The target is ribosomal RNA large subunit methyltransferase H, a bacterial enzyme that methylates 23S rRNA. Its site is a mostly helical surface on which nonpolar side chains lie among charged groups and a few loop residues.

Target sequence: MKHRVCLVGRPSGWAKEAGAEFQKRIGRYAQIECVHLREEAKVEDELINQCERGWWSICLDPQGKSHTTEEWKNEWEKLERAGHTRLVWMIGGANGFSKGFRARCHAVRAMGPQTLSHDLALVVLLEQIYRLESWRAGHPYHRA

Starting minibinder, 80 residues: MSEEEEEEEQMRQLIRRILEKQDANPKSVVEYLPKNGGGGSPSFLDDLAEKFNLSESEALILYYFYKYFKKKKNFSFLLS

All structures and outcomes here are computed predictions rather than measurements, and real binding may differ. Each round mutates the binder's parent sequence, the best design up to that point.

In the first round, S41I is expected to enhance affinity and enters the parent sequence. The serine, in binder helix 3, has no steady target contact, whereas isoleucine rests against target E21. Although glutamate ends in a charge, its methylene groups offer a surface for nonpolar packing.

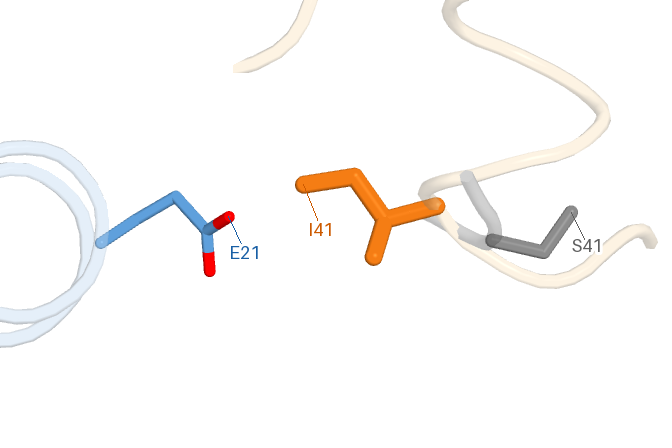
S41I beside target E21, with the old side chain in gray, the new one in orange and the target in blue. Dashes in these pictures mark polar contacts in a single prediction; the text counts only contacts that most of the models share.

L45A/Y64L is predicted to bind far more weakly. Binder L45 only grazes target R25, but Y64 in helix 4 lies across target E17, A18 and E21. The variant has no reliable pose. Loss of the broad ring is a plausible cause, though the two mutations are not separated.

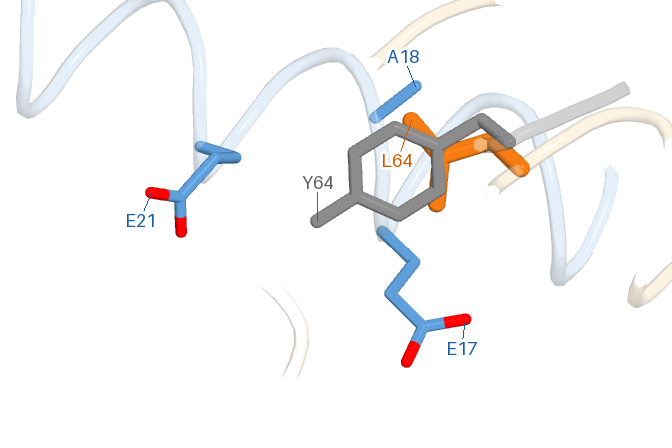
Y64L with target E17, A18 and E21.

With E56K/S57T, predicted affinity is much lower. In helix 4, E56 forms a salt bridge with target R25 and a hydrogen bond with Y130, while binder S57 hydrogen-bonds to target E127. The variant docks differently, with lysine near the like charge of target R131 and threonine just brushing V124.

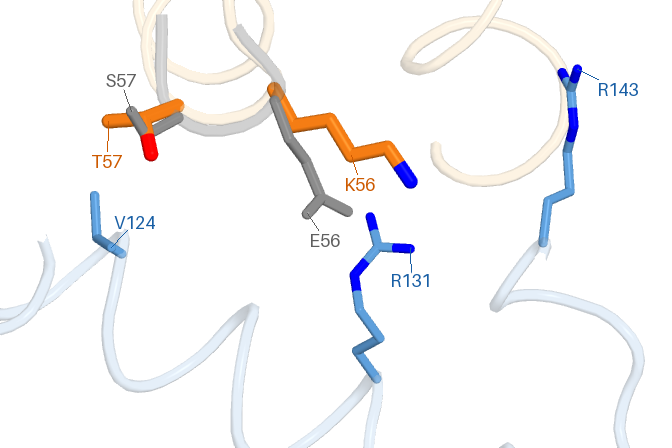
E56K/S57T near target V124, R131 and R143, with the old binder laid onto the new pose.

I15M/I41S underperforms badly in silico. Restoring serine removes the isoleucine that covers target E21, while binder I15 has no steady contact to lose. No dependable complex emerges, so the share of each mutation is unclear.

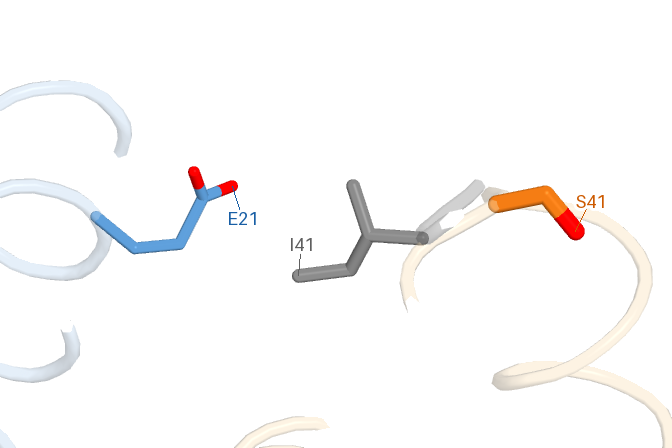
I41S beside target E21.

E56D alone is expected to reduce affinity sharply, and leaves the pose uncertain. Aspartate keeps the charge but is one methylene shorter, which suggests that this parent needs glutamate's reach to engage target R25 and Y130.

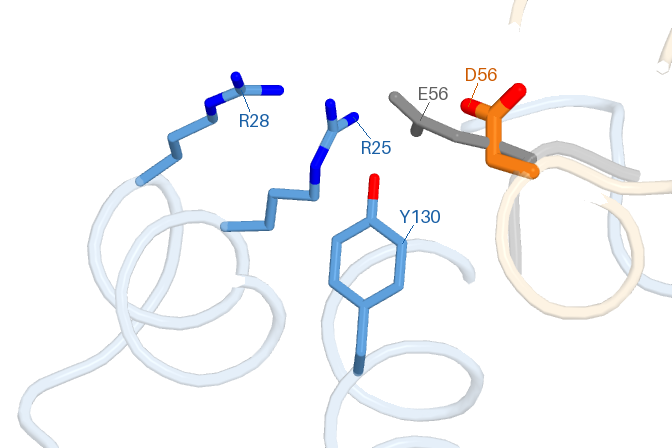
E56D laid onto the earlier pose, with target R25, R28 and Y130.

For Q10W/L45D/L54E, predicted affinity is far lower, with no convincing placement of the binder. Its L45 and L54 offer little direct contact, but Q10 in helix 1 hydrogen-bonds to the backbone of target T115 and S117 and lies against L116 and L120. Bulky tryptophan probably cannot reproduce that fit, and the new acids may also disturb the binder's fold.

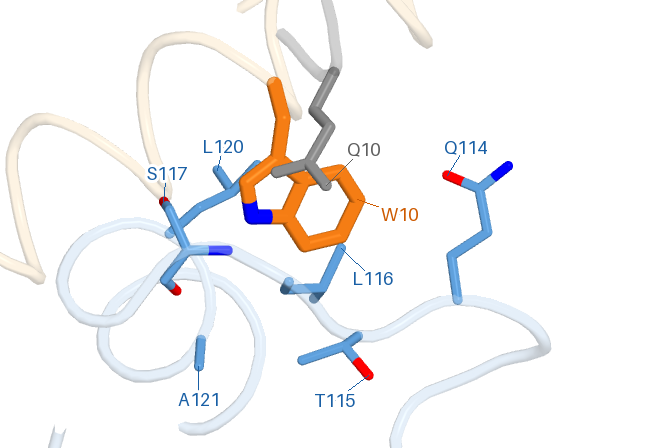
Q10W laid onto the earlier pose, with target residues including T115, L116, S117 and L120.

E56G/I61V is predicted to bind much more weakly. Glycine removes the side chain that holds target R25 and Y130, and valine trims the one that meets target F22 and E127. Either loss could explain why no reliable pose is found.

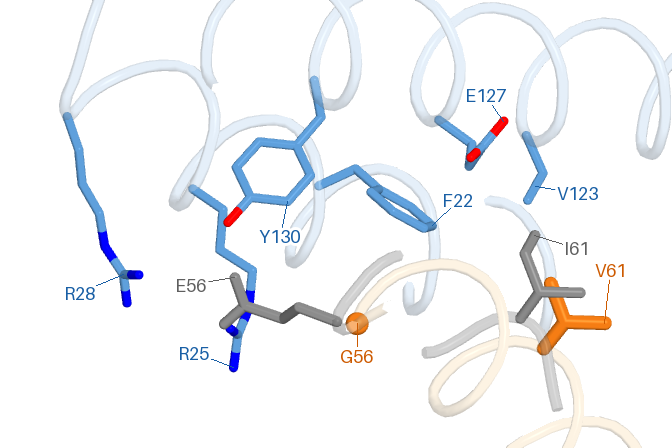
E56G/I61V laid onto the earlier pose, with target residues including F22, R25, E127 and Y130.

L54Y underperforms in silico. Neither side chain at this binder loop position steadily touches the target. Binder E7 gains a hydrogen bond and packing with target W14, so the contacts do not explain the decline.

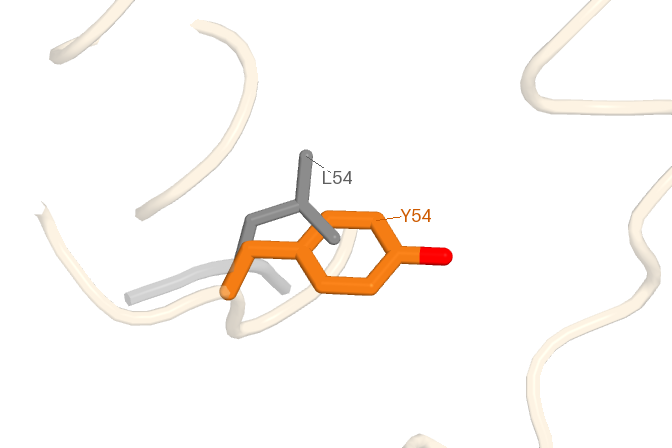
L54Y, with no target residue close enough to draw.

Y64M is expected to reduce affinity greatly, and the binder cannot be placed with confidence. In this parent, flexible methionine apparently cannot replace the ring that spans target E17, A18 and E21.

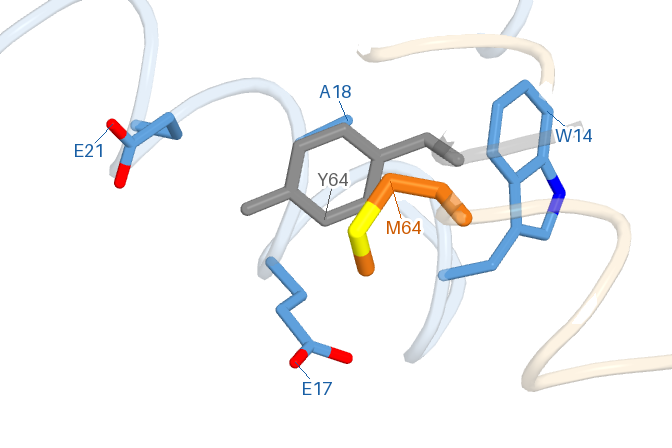
Y64M with target W14, E17, A18 and E21.

With L45V/S55G, predicted affinity is higher, and both mutations are carried forward. Valine gives up a marginal touch on target R25, and glycine, like serine, only skims target Y141. The new contact is elsewhere: a salt bridge from binder E58 to target R131. A more pliable loop may let helix 4 settle, but neither mutation is tested alone.

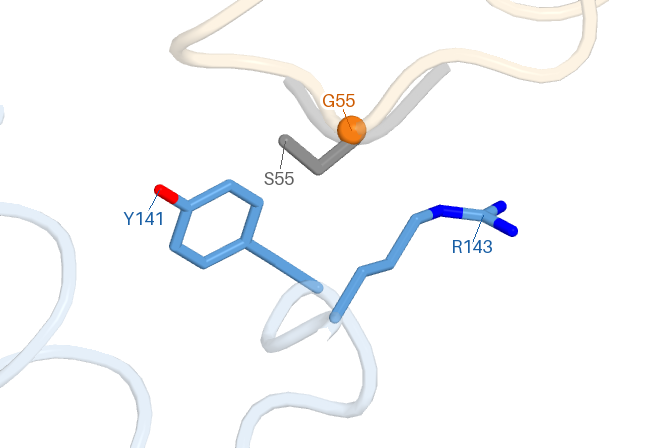
S55G near target Y141 and R143.

E7H/F65Q underperforms severely in silico and yields no trustworthy complex. In the parent, E7 hydrogen-bonds to target S117, and F65 nestles against target W14 and L120. Polar glutamine is probably a poor partner for that nonpolar patch, although histidine may share the blame.

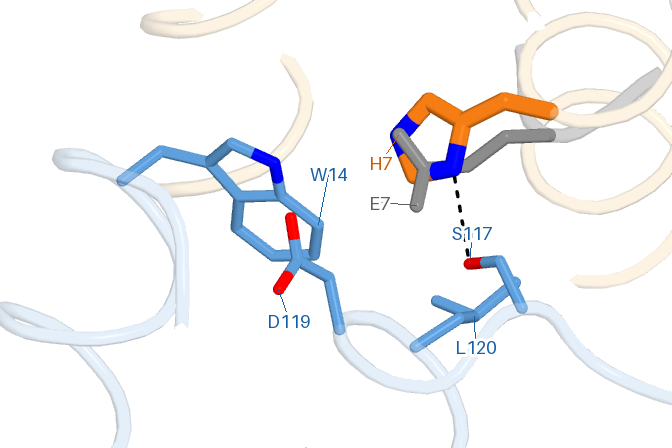
E7H with target W14, S117, D119 and L120.

Q13N/Q22N/L60R is predicted to bind far more weakly. The two binder glutamines make only glancing contacts, whereas L60 sits against target F22 and R25. The new pose is unresolved, but arginine would plausibly spoil this packing and repel R25.

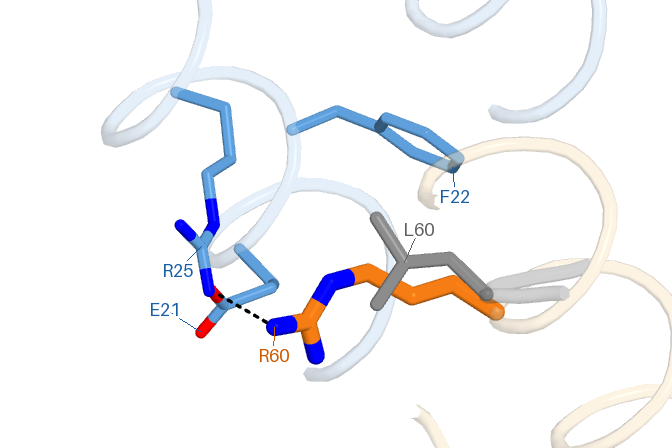
L60R with target E21, F22 and R25.

For L60D/Y64K, predicted affinity is much lower, again without a dependable pose. Two packing residues of helix 4 become charged. Although target R25 and E17/E21 offer opposite charges nearby, this stretch seems to favor side chains that cover its nonpolar surface.

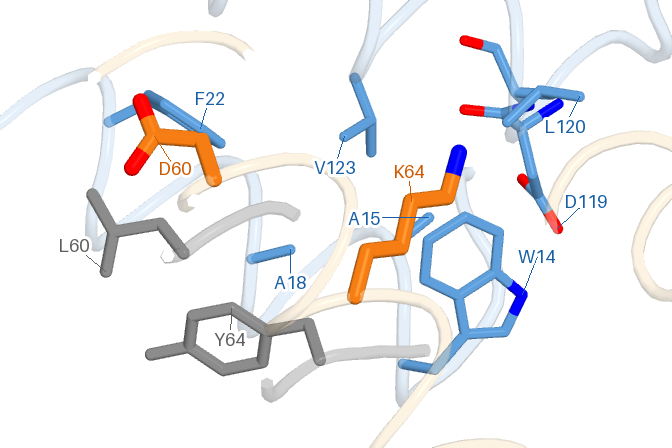
L60D/Y64K laid onto the earlier pose, with target residues including W14, A18, F22 and L120.

E7Q/S57G/I61M outperforms in silico and becomes the parent sequence. Glutamine keeps the hydrogen bond to target S117, adds packing on W14 and removes a negative charge beside D119. Glycine trades serine's contacts with target E127 and Y130 for a backbone hydrogen bond to Y141. Methionine retains target F22 and E127 and also reaches V123.

Elsewhere, binder L14 and L60 gain contact with target L120 and E21, respectively, while binder E56 loses its salt bridge to target R25. The gain cannot be assigned to any one mutation.

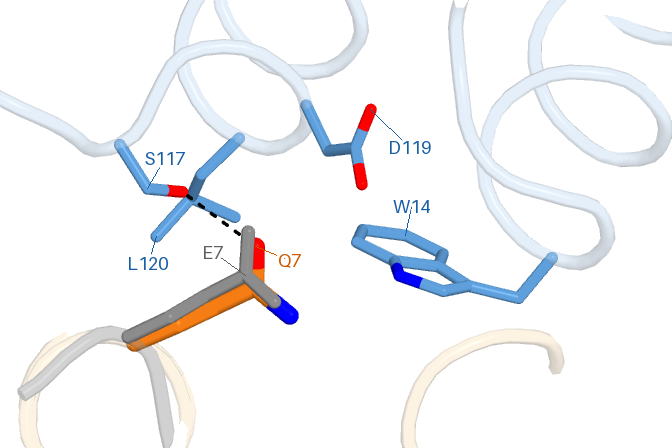
E7Q with target W14, S117, D119 and L120.

P42N/E56D/Y64M is predicted to bind more tightly, and all three mutations are kept. Asparagine hydrogen-bonds to target R25, which proline hardly reaches. Aspartate leaves target Y130 to lie against Y141. Binder M64 covers target E17 and A18 but not E21, and binder M61 loses target E127.

E56D and Y64M are each strongly unfavorable alone in an earlier parent, so context matters. Position 56 now has no salt bridge to lose, and N42 may compensate by engaging target R25 from helix 3. The contacts do not show why methionine becomes acceptable.

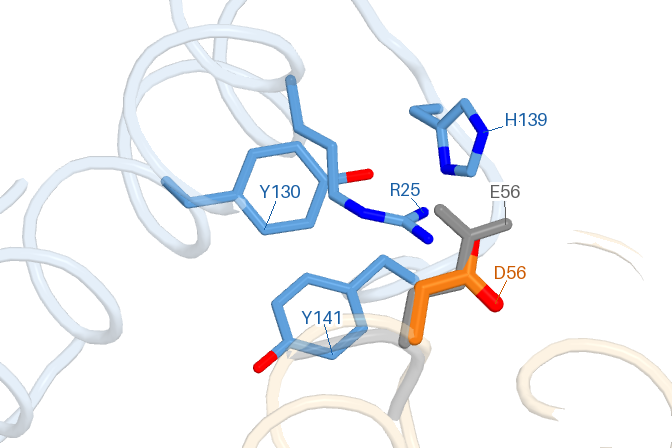
E56D with target R25, Y130, H139 and Y141.

E9A/E50A leaves predicted affinity about the same, and the parent stands. Neither position has a steady target contact before or after, consistent with these charges contributing little to recognition.

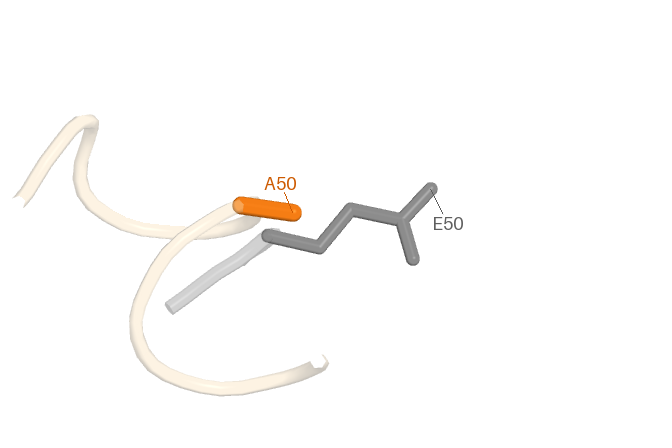
E50A, with no target residue within drawing range.

E8I/I15M/E50A is expected to reduce affinity. None of these positions steadily touches the target. Among other shifts, binder Q7 moves its packing from target W14 to L120, but the contacts give no clear reason for the loss.

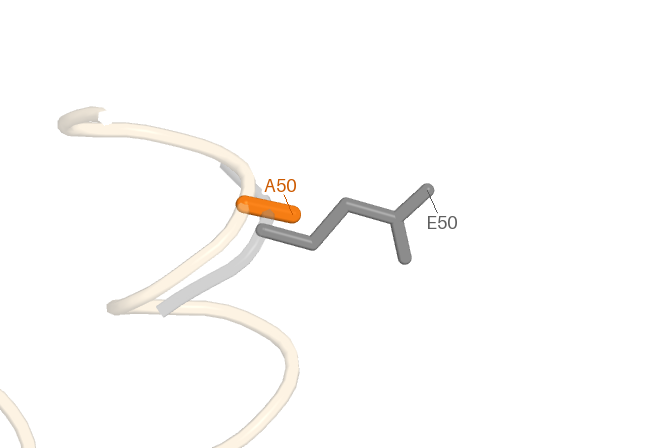
E50A, with no target residue near enough to show.

L14I/I15M/I18V performs about as well as the parent in silico and is not adopted. Isoleucine preserves leucine's contact with target L120, and the other two positions remain without steady contacts. This part of helix 1 appears to tolerate conservative nonpolar exchanges.

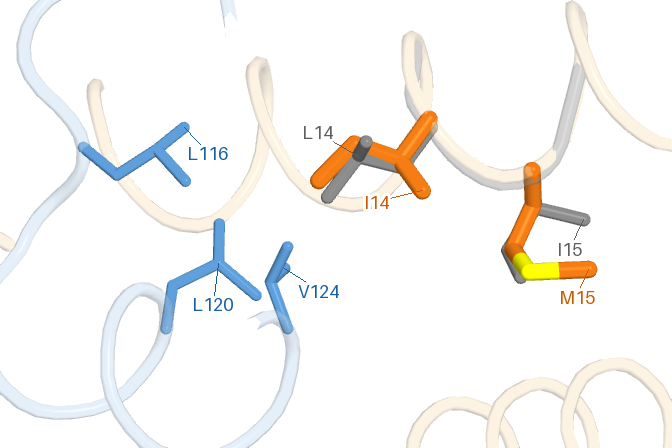
L14I/I15M with target L116, L120 and V124.

The best design overall carries E7Q/S41I/P42N/L45V/S55G/E56D/S57G/I61M/Y64M, and its predicted affinity is far higher than that of the start.

Final sequence: MSEEEEQEEQMRQLIRRILEKQDANPKSVVEYLPKNGGGGINSFVDDLAEKFNLGDGEALMLYMFYKYFKKKKNFSFLLS

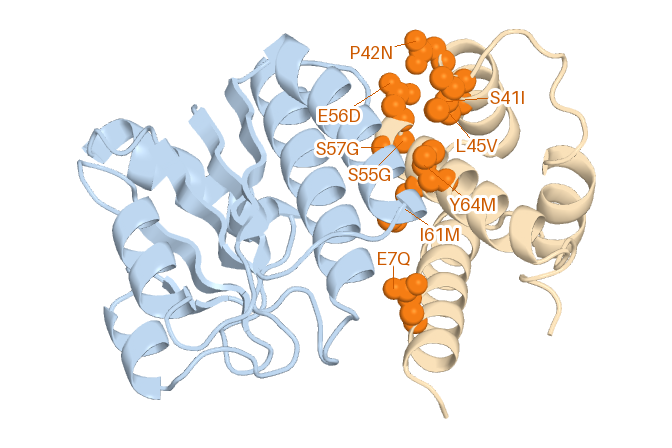
The final complex, with the target pale blue, the binder pale orange and side chains that differ from the start as orange spheres.

The predictions favor a binder that covers the target's nonpolar surface with helices 1 and 4. Binder M11, L14, F65 and Y68 supply hydrophobic or aromatic side chains to the target's W14/L120 patch. Binder I41, L60 and M64 provide uncharged packing along the target helix from E17 to R25, and the binder's long M61 reaches target V123. Around this core, the favored polar partners are neutral amides, Q7 and Q10 at the target's T115–S117 loop and N42 at target R25, together with salt bridges from binder E58 and K67 to target R131 and E17.

The predictions disfavor variants with charge at binder positions 60 and 64, a polar residue at 65, tryptophan at 10 or lysine at 56, although each warning rests on combined mutations. Shortening the acid at 56 or replacing the ring at 64 is accepted only alongside other changes, so these positions are best judged together with their neighbors.